# Antibody Fv designs against a hemerythrin HHE cation-binding protein

The target is a hemerythrin HHE cation-binding protein from Chromatiales, possibly one domain of it.

Target sequence: MQTIQDFFTHDHRDCDHRLADLETSVADKDWAAAENACVQFQHDLERHLQREETLLFPAIETFTGSSGGPTEVMRREHDQMRALLADVRDTLARQEVDACLGNIETLMTLIQLHNVKEEQILYPMADKHLSGQRDALMDQVRTLAPA

Starting Fv, numbered sequentially along each chain: VH: QVQLQESGPGLVAPSQSLSITCTVSGFSLTSYTVNWVRQPPGKGLEWLGMISTSGSAYYNSALKSRLSISKDNSKSQVFLKMNSLHTDDTARYYCARMFIASLGYWGQGTTVTVSS VL: DIVLTQSPASLSASVGETVTITCRASGNADGVVAWYQQKQGKSPQLLVYYSKFLEDGVPSRFSGSGSGTQYSLKINSLQPDDFGSYYCQHFDVKITFGGGTKLEIK

Predicted starting complex, target first:
């Protein structure tokens, strides 16, 4: 059976590829491709965040007995990602190449550091402590429709 | 069985470069992060850096200018390179696998002596 | 980067005693603290992860606790095999180790 770590780590790599496509399109000044890549990235990122915020994090919070631990830090970083993506979209809409690439680089850095923490703390902790619930949780995760 | 084994040069002259290979088995480098840690004789543990599952490397800020960490997932190997060696770099060098922000599996370490 | 200060730096104790080693973080560590035991000439071995969970195979006489900036490792009813060095560790993408505590037989 697929582990929580395997699934969510692959979901991270998929989002990474989408953001790289967006960066390339902006660097090439291919504005139609950049707009499409941004829409696709936003959809994939928000689906990923919703899977965590509505399903994974609550399950983790249940076995830790607290909502103020590592999941609180991750939720705040998710809000930072949403704010940075809005900056990317704003500069993309104005076709400001240098500003947009700067915003993309800032977002990429935040995501990379965030993903390391989830992959090295939360996902393995969930696999270790939720093993009896893992299959049911992952069925819900796979079928979650974007909000 | 999870295993890590370091292989290094033993003795290296000052100003030269150190290369150490960590060969792993029982897990995939695409799923787990490997970290490098050293311990000078009679002293504490010092983290050197790590390479993430995605291939990004992170380093101890004090040593960053001299360090390079890379990996080959297909060969199950992680590589540490340190340039511009000093005698203070004499230490036992370990690689270790991370799980839940902690290093649960360590190699036996390899001693590197930096001396003329 | 968070700095970890372990105390005491060394400790003498007798078999059967209970000891506590502390680790103070220069900023909030968010419970992301691990504890290691290292015996002379051997690799470190993980005892506690995420401040309070025991690694598989670690005797229950070991326990970890703490939050925020203050963490501790308690060893109840010391055994001869417990003497050696102990390190705390924090992770926030980068790893920081405490300076270590040497536990010696009295």

All structures and effects described here are computed predictions, and none has been measured.

## Light Val93 to Trp

Light Val93, in CDR-L3, rests against Leu113, Val116 and Lys117 on a target helix. Swapping it for Trp is disfavored by the calculation. The candidate has no reliable docked position, so its contacts are unknown, though the large indole may be more than this spot can hold.

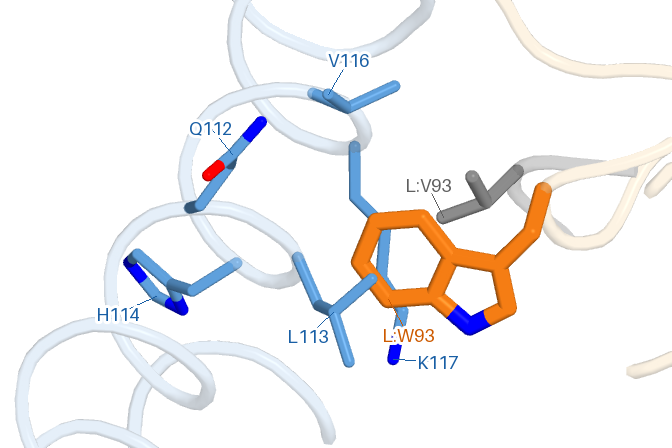
Light Val93 to Trp near target Leu113, Val116 and Lys117, with the old side chain gray, the new one orange and target residues blue. Here and below, any dashes link polar atoms that lie close in one sampled model; the discussion ignores those that don't recur across predictions.

## Heavy Ile100 to Tyr

Heavy Ile100, in CDR-H3, makes a backbone-to-backbone hydrogen bond with target Gln120 while its side chain meets Pro124, Met125 and Lys128. With Tyr here, predicted affinity decreases. The complex cannot be modelled with confidence, but a long, flat ring plausibly fits this surface less well than branched Ile.

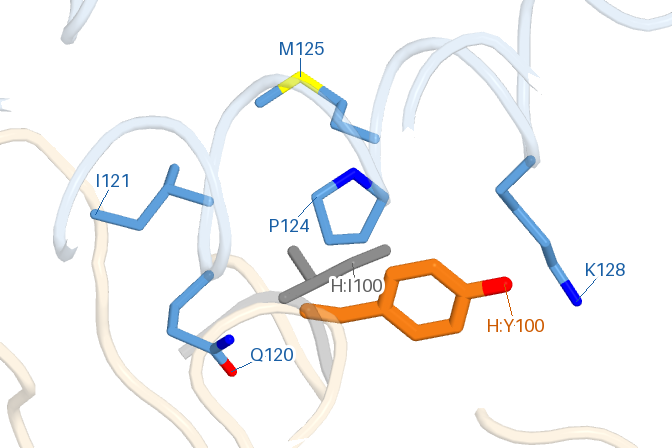
Heavy Ile100 to Tyr, with target Gln120, Pro124, Met125 and Lys128.

## Heavy Ala101 to Leu

Heavy Ala101, next along CDR-H3, also bonds to the backbone of target Gln120, and it touches Ile121. Leu is predicted to destabilize the complex, and the binding geometry becomes uncertain. A backbone bond holds the loop close to the target, which probably leaves little room for a larger side chain.

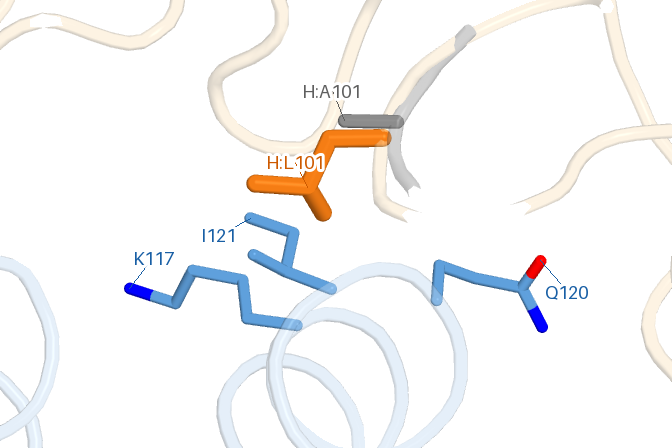
Heavy Ala101 to Leu, laid onto the parent's pose beside target Lys117, Gln120 and Ile121.

## Heavy Tyr58 to Phe, light Phe91 to Ile and light Val93 to Phe

Heavy Tyr58, in CDR-H2, lies against target Leu113 and Val116. In CDR-L3, light Phe91 covers target Gln120 and Ile121, and light Val93 meets Leu113, Val116 and Lys117. Together the swaps leave computed binding about the same, and the parent sequence is kept.

Heavy Phe58 retains Leu113, light Phe93 retains Leu113 and Lys117, and light Ile91 only grazes Gln120. Elsewhere, heavy Ser31 gains a hydrogen bond to target Asp6, heavy Tyr32 reaches target Gln5, and heavy Met50 picks up Val116. Heavy Thr33 and Ile100 lose their bonds to Gln120, and heavy Phe99 leaves Pro124. The gains and losses appear to cancel.

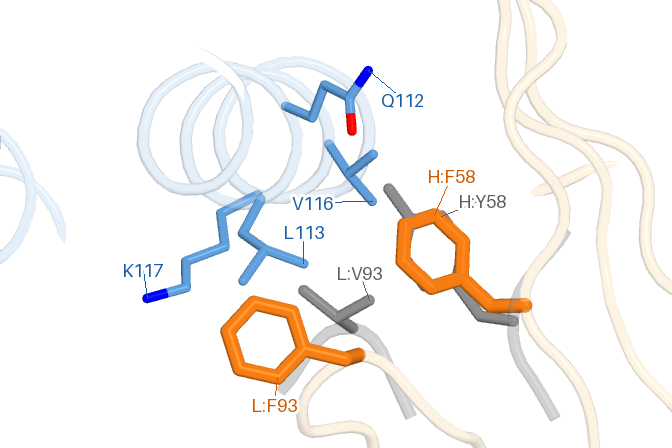
Light Val93 to Phe and heavy Tyr58 to Phe, near target Leu113, Val116 and Lys117.

## Heavy Met98 to Lys

Heavy Met98, in CDR-H3, leans on target Gln120. Lys is predicted to be harmful, and no dependable pose emerges. The two side chains are similar in length, so the likely cost is placing a charge where the interface keeps water out.

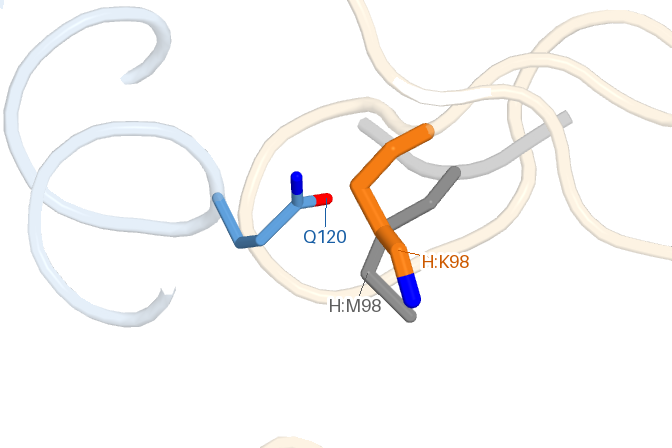
Heavy Met98 to Lys beside target Gln120.

## Heavy Ala101 to Val

This candidate puts Val at heavy Ala101, which bonds to the backbone of target Gln120 and contacts Ile121. Computed binding goes down, again without a trustworthy pose. Since Val and Leu both fare poorly, the position seems to have space for little beyond a methyl group.

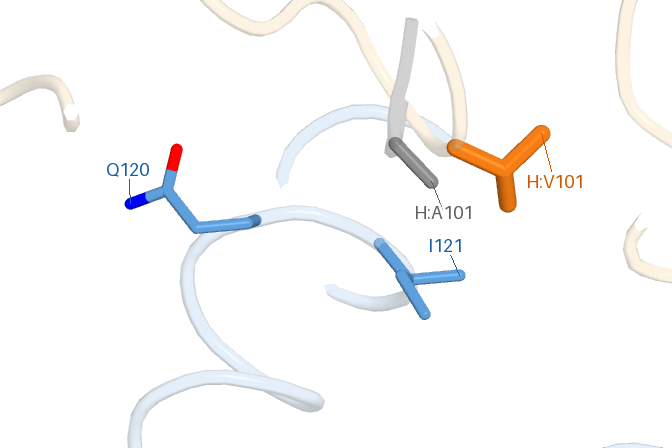
Heavy Ala101 to Val, with target Gln120 and Ile121.

## Heavy Thr53 to Val, heavy Ile100 to Leu and light Tyr50 to Gln

Heavy Thr53, in CDR-H2, hydrogen-bonds to target Glu119. Heavy Ile100 engages target Gln120, Pro124, Met125 and Lys128, and light Tyr50, in CDR-L2, spans target Pro70 and Met125. The calculation disfavors this combination and cannot place the Fv securely. Val lacks the hydroxyl of Thr, Leu branches differently from Ile, and Gln gives up an aromatic face. Any of these could be responsible.

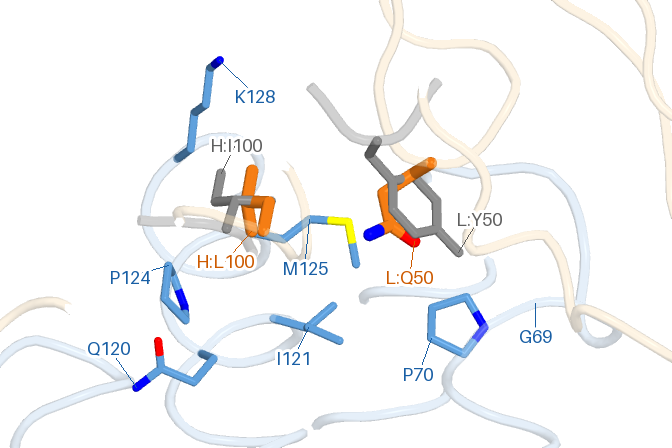
Heavy Ile100 to Leu and light Tyr50 to Gln, near target Pro70, Pro124, Met125 and Lys128.

## Light Lys52 to Ser

Light Lys52, in CDR-L2, just brushes target Thr64. With Ser, predicted affinity increases sharply, and this candidate becomes the parent sequence. Ser52 has no lasting contact with the target, but nearby light Tyr49 gains a hydrogen bond to target Lys128. The contacts hardly explain so large a gain. Removing a long, charged side chain from the rim may let the loop settle better.

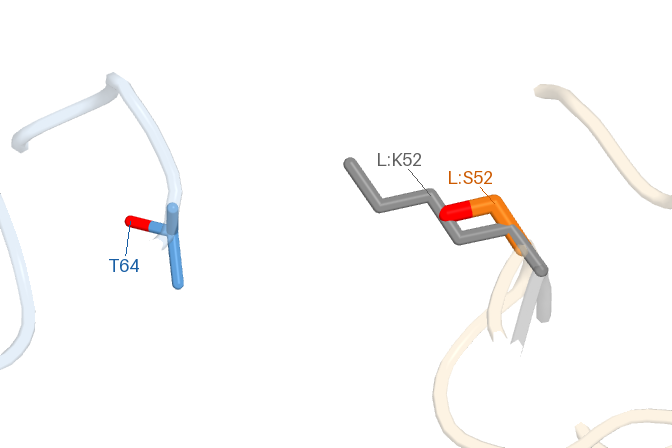
Light Lys52 to Ser near target Thr64.

## Light Val32 to Glu

Light Val32, in CDR-L1, sits against target Ile121. Glu is predicted to destabilize the complex severely. It still touches Ile121, while light Phe91 loses a contact with target Lys117. The probable penalty comes from pressing a carboxylate against a hydrocarbon side chain that cannot replace the water it sheds.

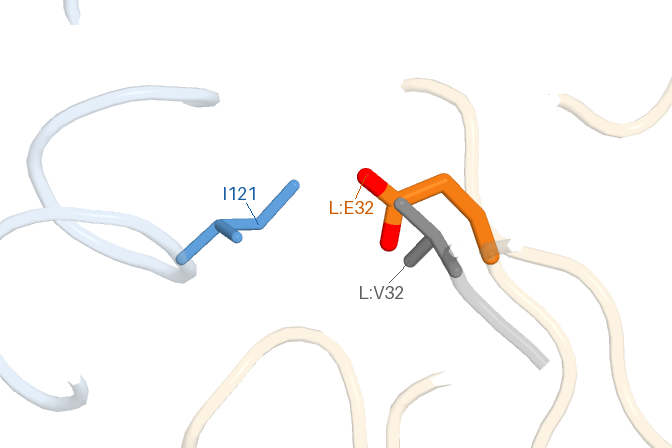
Light Val32 to Glu beside target Ile121.

## Heavy Thr33 to Asp, heavy Phe99 to Tyr and light Tyr50 to Ser

Heavy Thr33, in CDR-H1, hydrogen-bonds to target Gln120, and heavy Phe99, in CDR-H3, lies on target Pro124. Light Tyr50 contacts target Pro70 and Met125. With these swaps, computed binding goes down.

Heavy Asp33 and Tyr99 preserve the old contacts, whereas light Ser50 keeps Met125 but no longer reaches Pro70. The missing ring is a reasonable suspect, although the new charge at heavy 33 or hydroxyl at heavy 99 could also contribute.

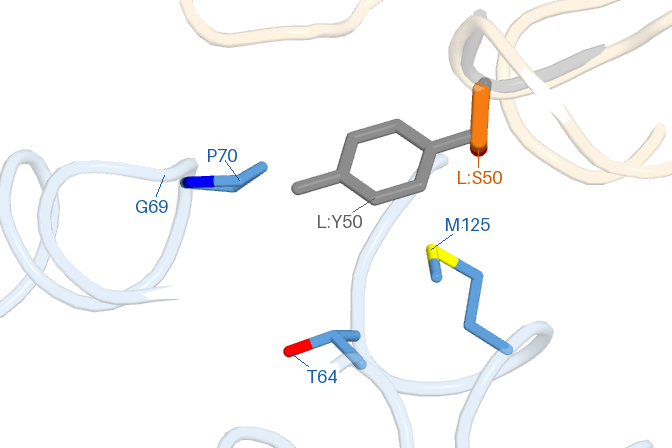
Light Tyr50 to Ser, with target Thr64, Gly69, Pro70 and Met125.

## Light Gly31 to Ile

Light Gly31, in CDR-L1, has no consistent contact with the target. Ile is strongly favored by the calculation and joins Ser52 in the parent sequence.

The new side chain covers target Gly69 and Pro70, where a loop runs into a helix. Light Val32 now reaches Pro70 too, and light Tyr50 reaches target Ile121. Heavy Ala101 loses Ile121, and light Tyr49 loses its bond to Lys128. Burying the exposed glycine and proline surface probably outweighs these losses.

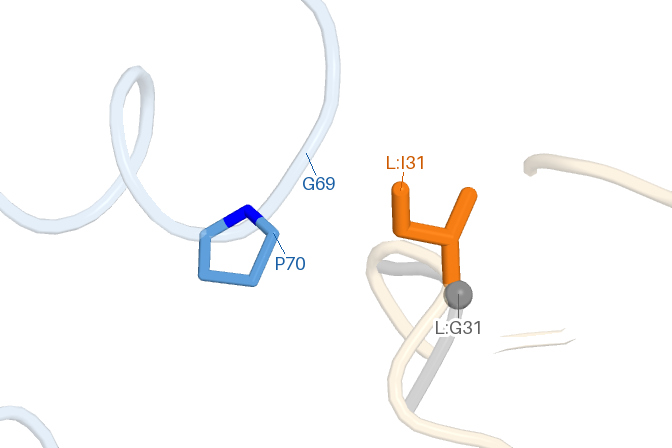
Light Gly31 to Ile beside target Gly69 and Pro70.

## Light Tyr49 to Glu

Light Tyr49, a framework residue, lies along target Lys128 and hydrogen-bonds to His129. Glu is predicted to be very harmful, and the Fv's placement becomes unreliable. Although an acid could in principle pair with Lys128, the site seems to depend on the ring's broad surface and the reach of its hydroxyl.

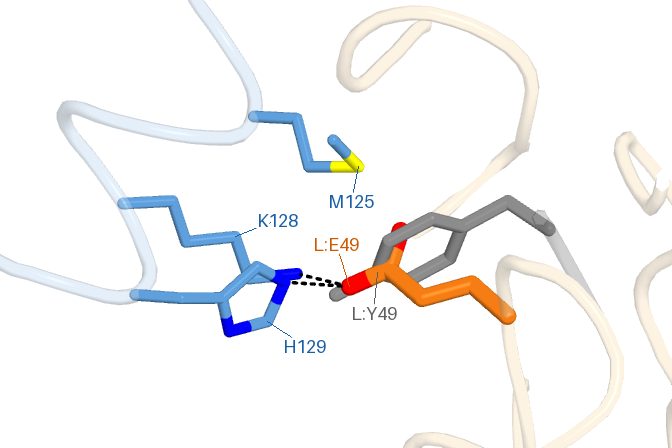
Light Tyr49 to Glu, with target Met125, Lys128 and His129.

## Heavy Ser56 to Thr

Heavy Ser56, in CDR-H2, makes only glancing contact with target Gln112. Thr is predicted to be harmless but brings no clear gain, so Ser stays. The contact remains marginal, suggesting that the added methyl finds little to bury.

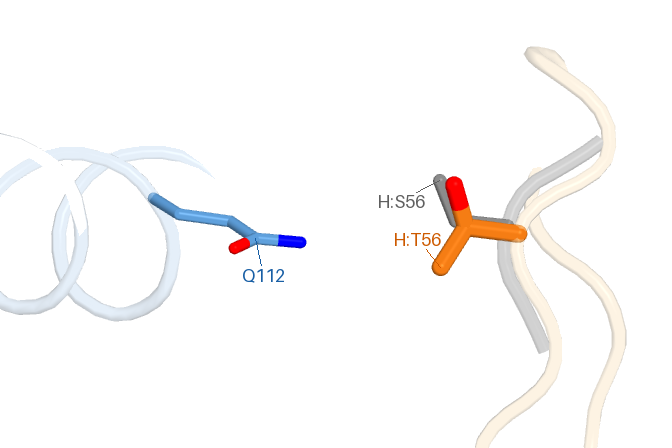
Heavy Ser56 to Thr near target Gln112.

## Light Asp30 to Gly

Light Asp30, in CDR-L1, contacts target Val73. Predicted affinity decreases steeply with Gly. The residue loses Val73 and merely skims Gly69 and Pro70, while heavy Tyr58 loses a hydrogen bond to target Gln112. Removing the side chain probably costs surface contact and may also loosen the loop.

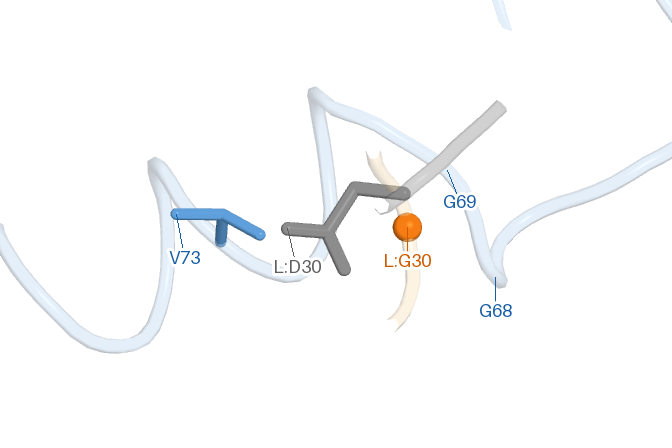
Light Asp30 to Gly, with target Gly68, Gly69 and Val73.

## Heavy Gly104 to Asp, light Asp30 to Tyr and light Ile31 to Tyr

Heavy Gly104, in CDR-H3, makes no regular target contact. Light Asp30 touches target Val73, and light Ile31 covers Gly69 and Pro70. The combination is predicted to stabilize the complex, and all three swaps enter the parent sequence.

Light Tyr30 spreads over Gly69, Pro70 and Val73. Light Tyr31 lies along target Ser66, Gly68 and Gly69 and hydrogen-bonds to Ser66. Heavy Asp104 stays clear of the target, while light Tyr50 loses Ile121 and light Phe91 loses Lys117. Flat rings suit the exposed backbone of a glycine-rich loop, which may explain the gain, but no swap can be credited alone.

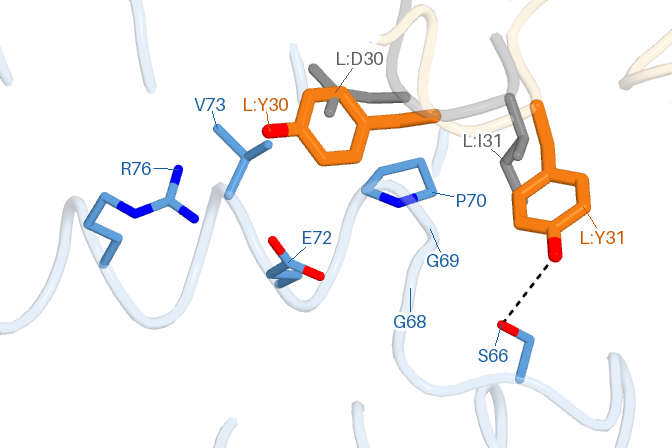
Light Asp30 to Tyr and light Ile31 to Tyr, near target Ser66, Gly68, Gly69, Pro70 and Val73.

## Heavy Ile100 to Phe

In this parent sequence, heavy Ile100 contacts target Pro124, Met125 and Lys128. Phe makes computed binding fall sharply, so Ile stays.

Phe100 keeps Met125, gains Ile121 and forms a backbone bond with Gln120, but gives up Pro124 and Lys128. Light Tyr49 regains its bond to Lys128, while light Tyr31 loses Ser66 and light Tyr50 loses target Thr64. The ring seems to shift the Fv at the light chain's expense. Together with the Tyr candidate, this suggests that aromatics fit poorly here.

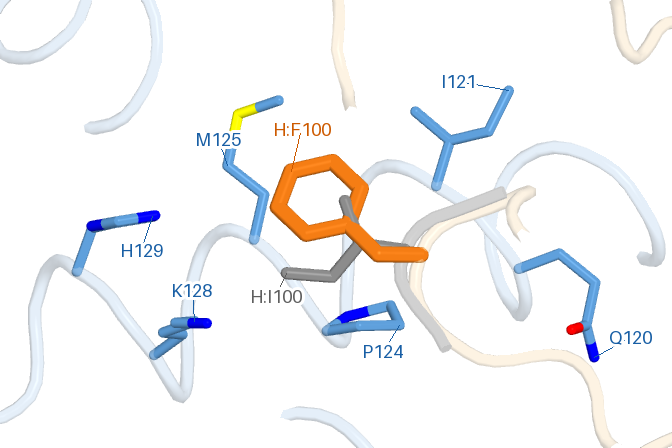
Heavy Ile100 to Phe, with target Gln120, Ile121, Pro124, Met125 and Lys128.

## The resulting design

The best design carries light Asp30 to Tyr, light Gly31 to Tyr, light Lys52 to Ser and heavy Gly104 to Asp. Its modelled interface is confident, and its predicted binding is far better than that of the starting Fv.

Final Fv: VH: QVQLQESGPGLVAPSQSLSITCTVSGFSLTSYTVNWVRQPPGKGLEWLGMISTSGSAYYNSALKSRLSISKDNSKSQVFLKMNSLHTDDTARYYCARMFIASLDYWGQGTTVTVSS VL: DIVLTQSPASLSASVGETVTITCRASGNAYYVVAWYQQKQGKSPQLLVYYSSFLEDGVPSRFSGSGSGTQYSLKINSLQPDDFGSYYCQHFDVKITFGGGTKLEIK

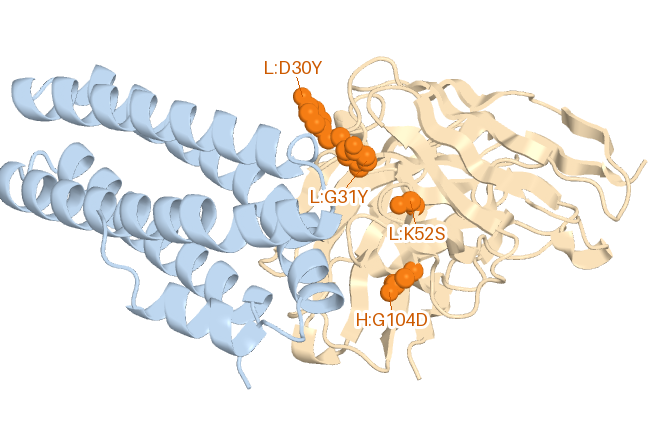
The whole final complex, with the target pale blue, the binder pale orange and side chains that differ from the start as orange spheres.

## What this target wants from a binder

The predictions favor preserving the contacts around target Gln120 to Lys128. Heavy Thr33 and the backbone of heavy Ala101 bond to Gln120, heavy Met98 rests against it, and heavy Phe99 and Ile100 cover Pro124 and Lys128. Heavy 98 does better with Met than Lys, heavy 100 with Ile than an aromatic, and heavy 101 with Ala than anything larger tried.

On one side of this core, heavy Tyr58 and light Val93 cover target Leu113 and Val116, light Phe91 meets Gln120 and Ile121, and light Asp92 pairs with Lys117. On the other, light Tyr49, Tyr50 and Phe53 offer rings to the region around target Met125 and His129, and light Asp56 pairs with Lys128. The calculation supports keeping Tyr49 and, less directly, Tyr50.

The favored additions are substantial hydrophobic or aromatic side chains at light 30 and 31, covering target Ser66 to Val73, along with a small, neutral Ser at light 52. The predictions argue against Glu at light 32 or 49, Gly at light 30, Trp at light 93, and extra bulk at heavy 100 and 101.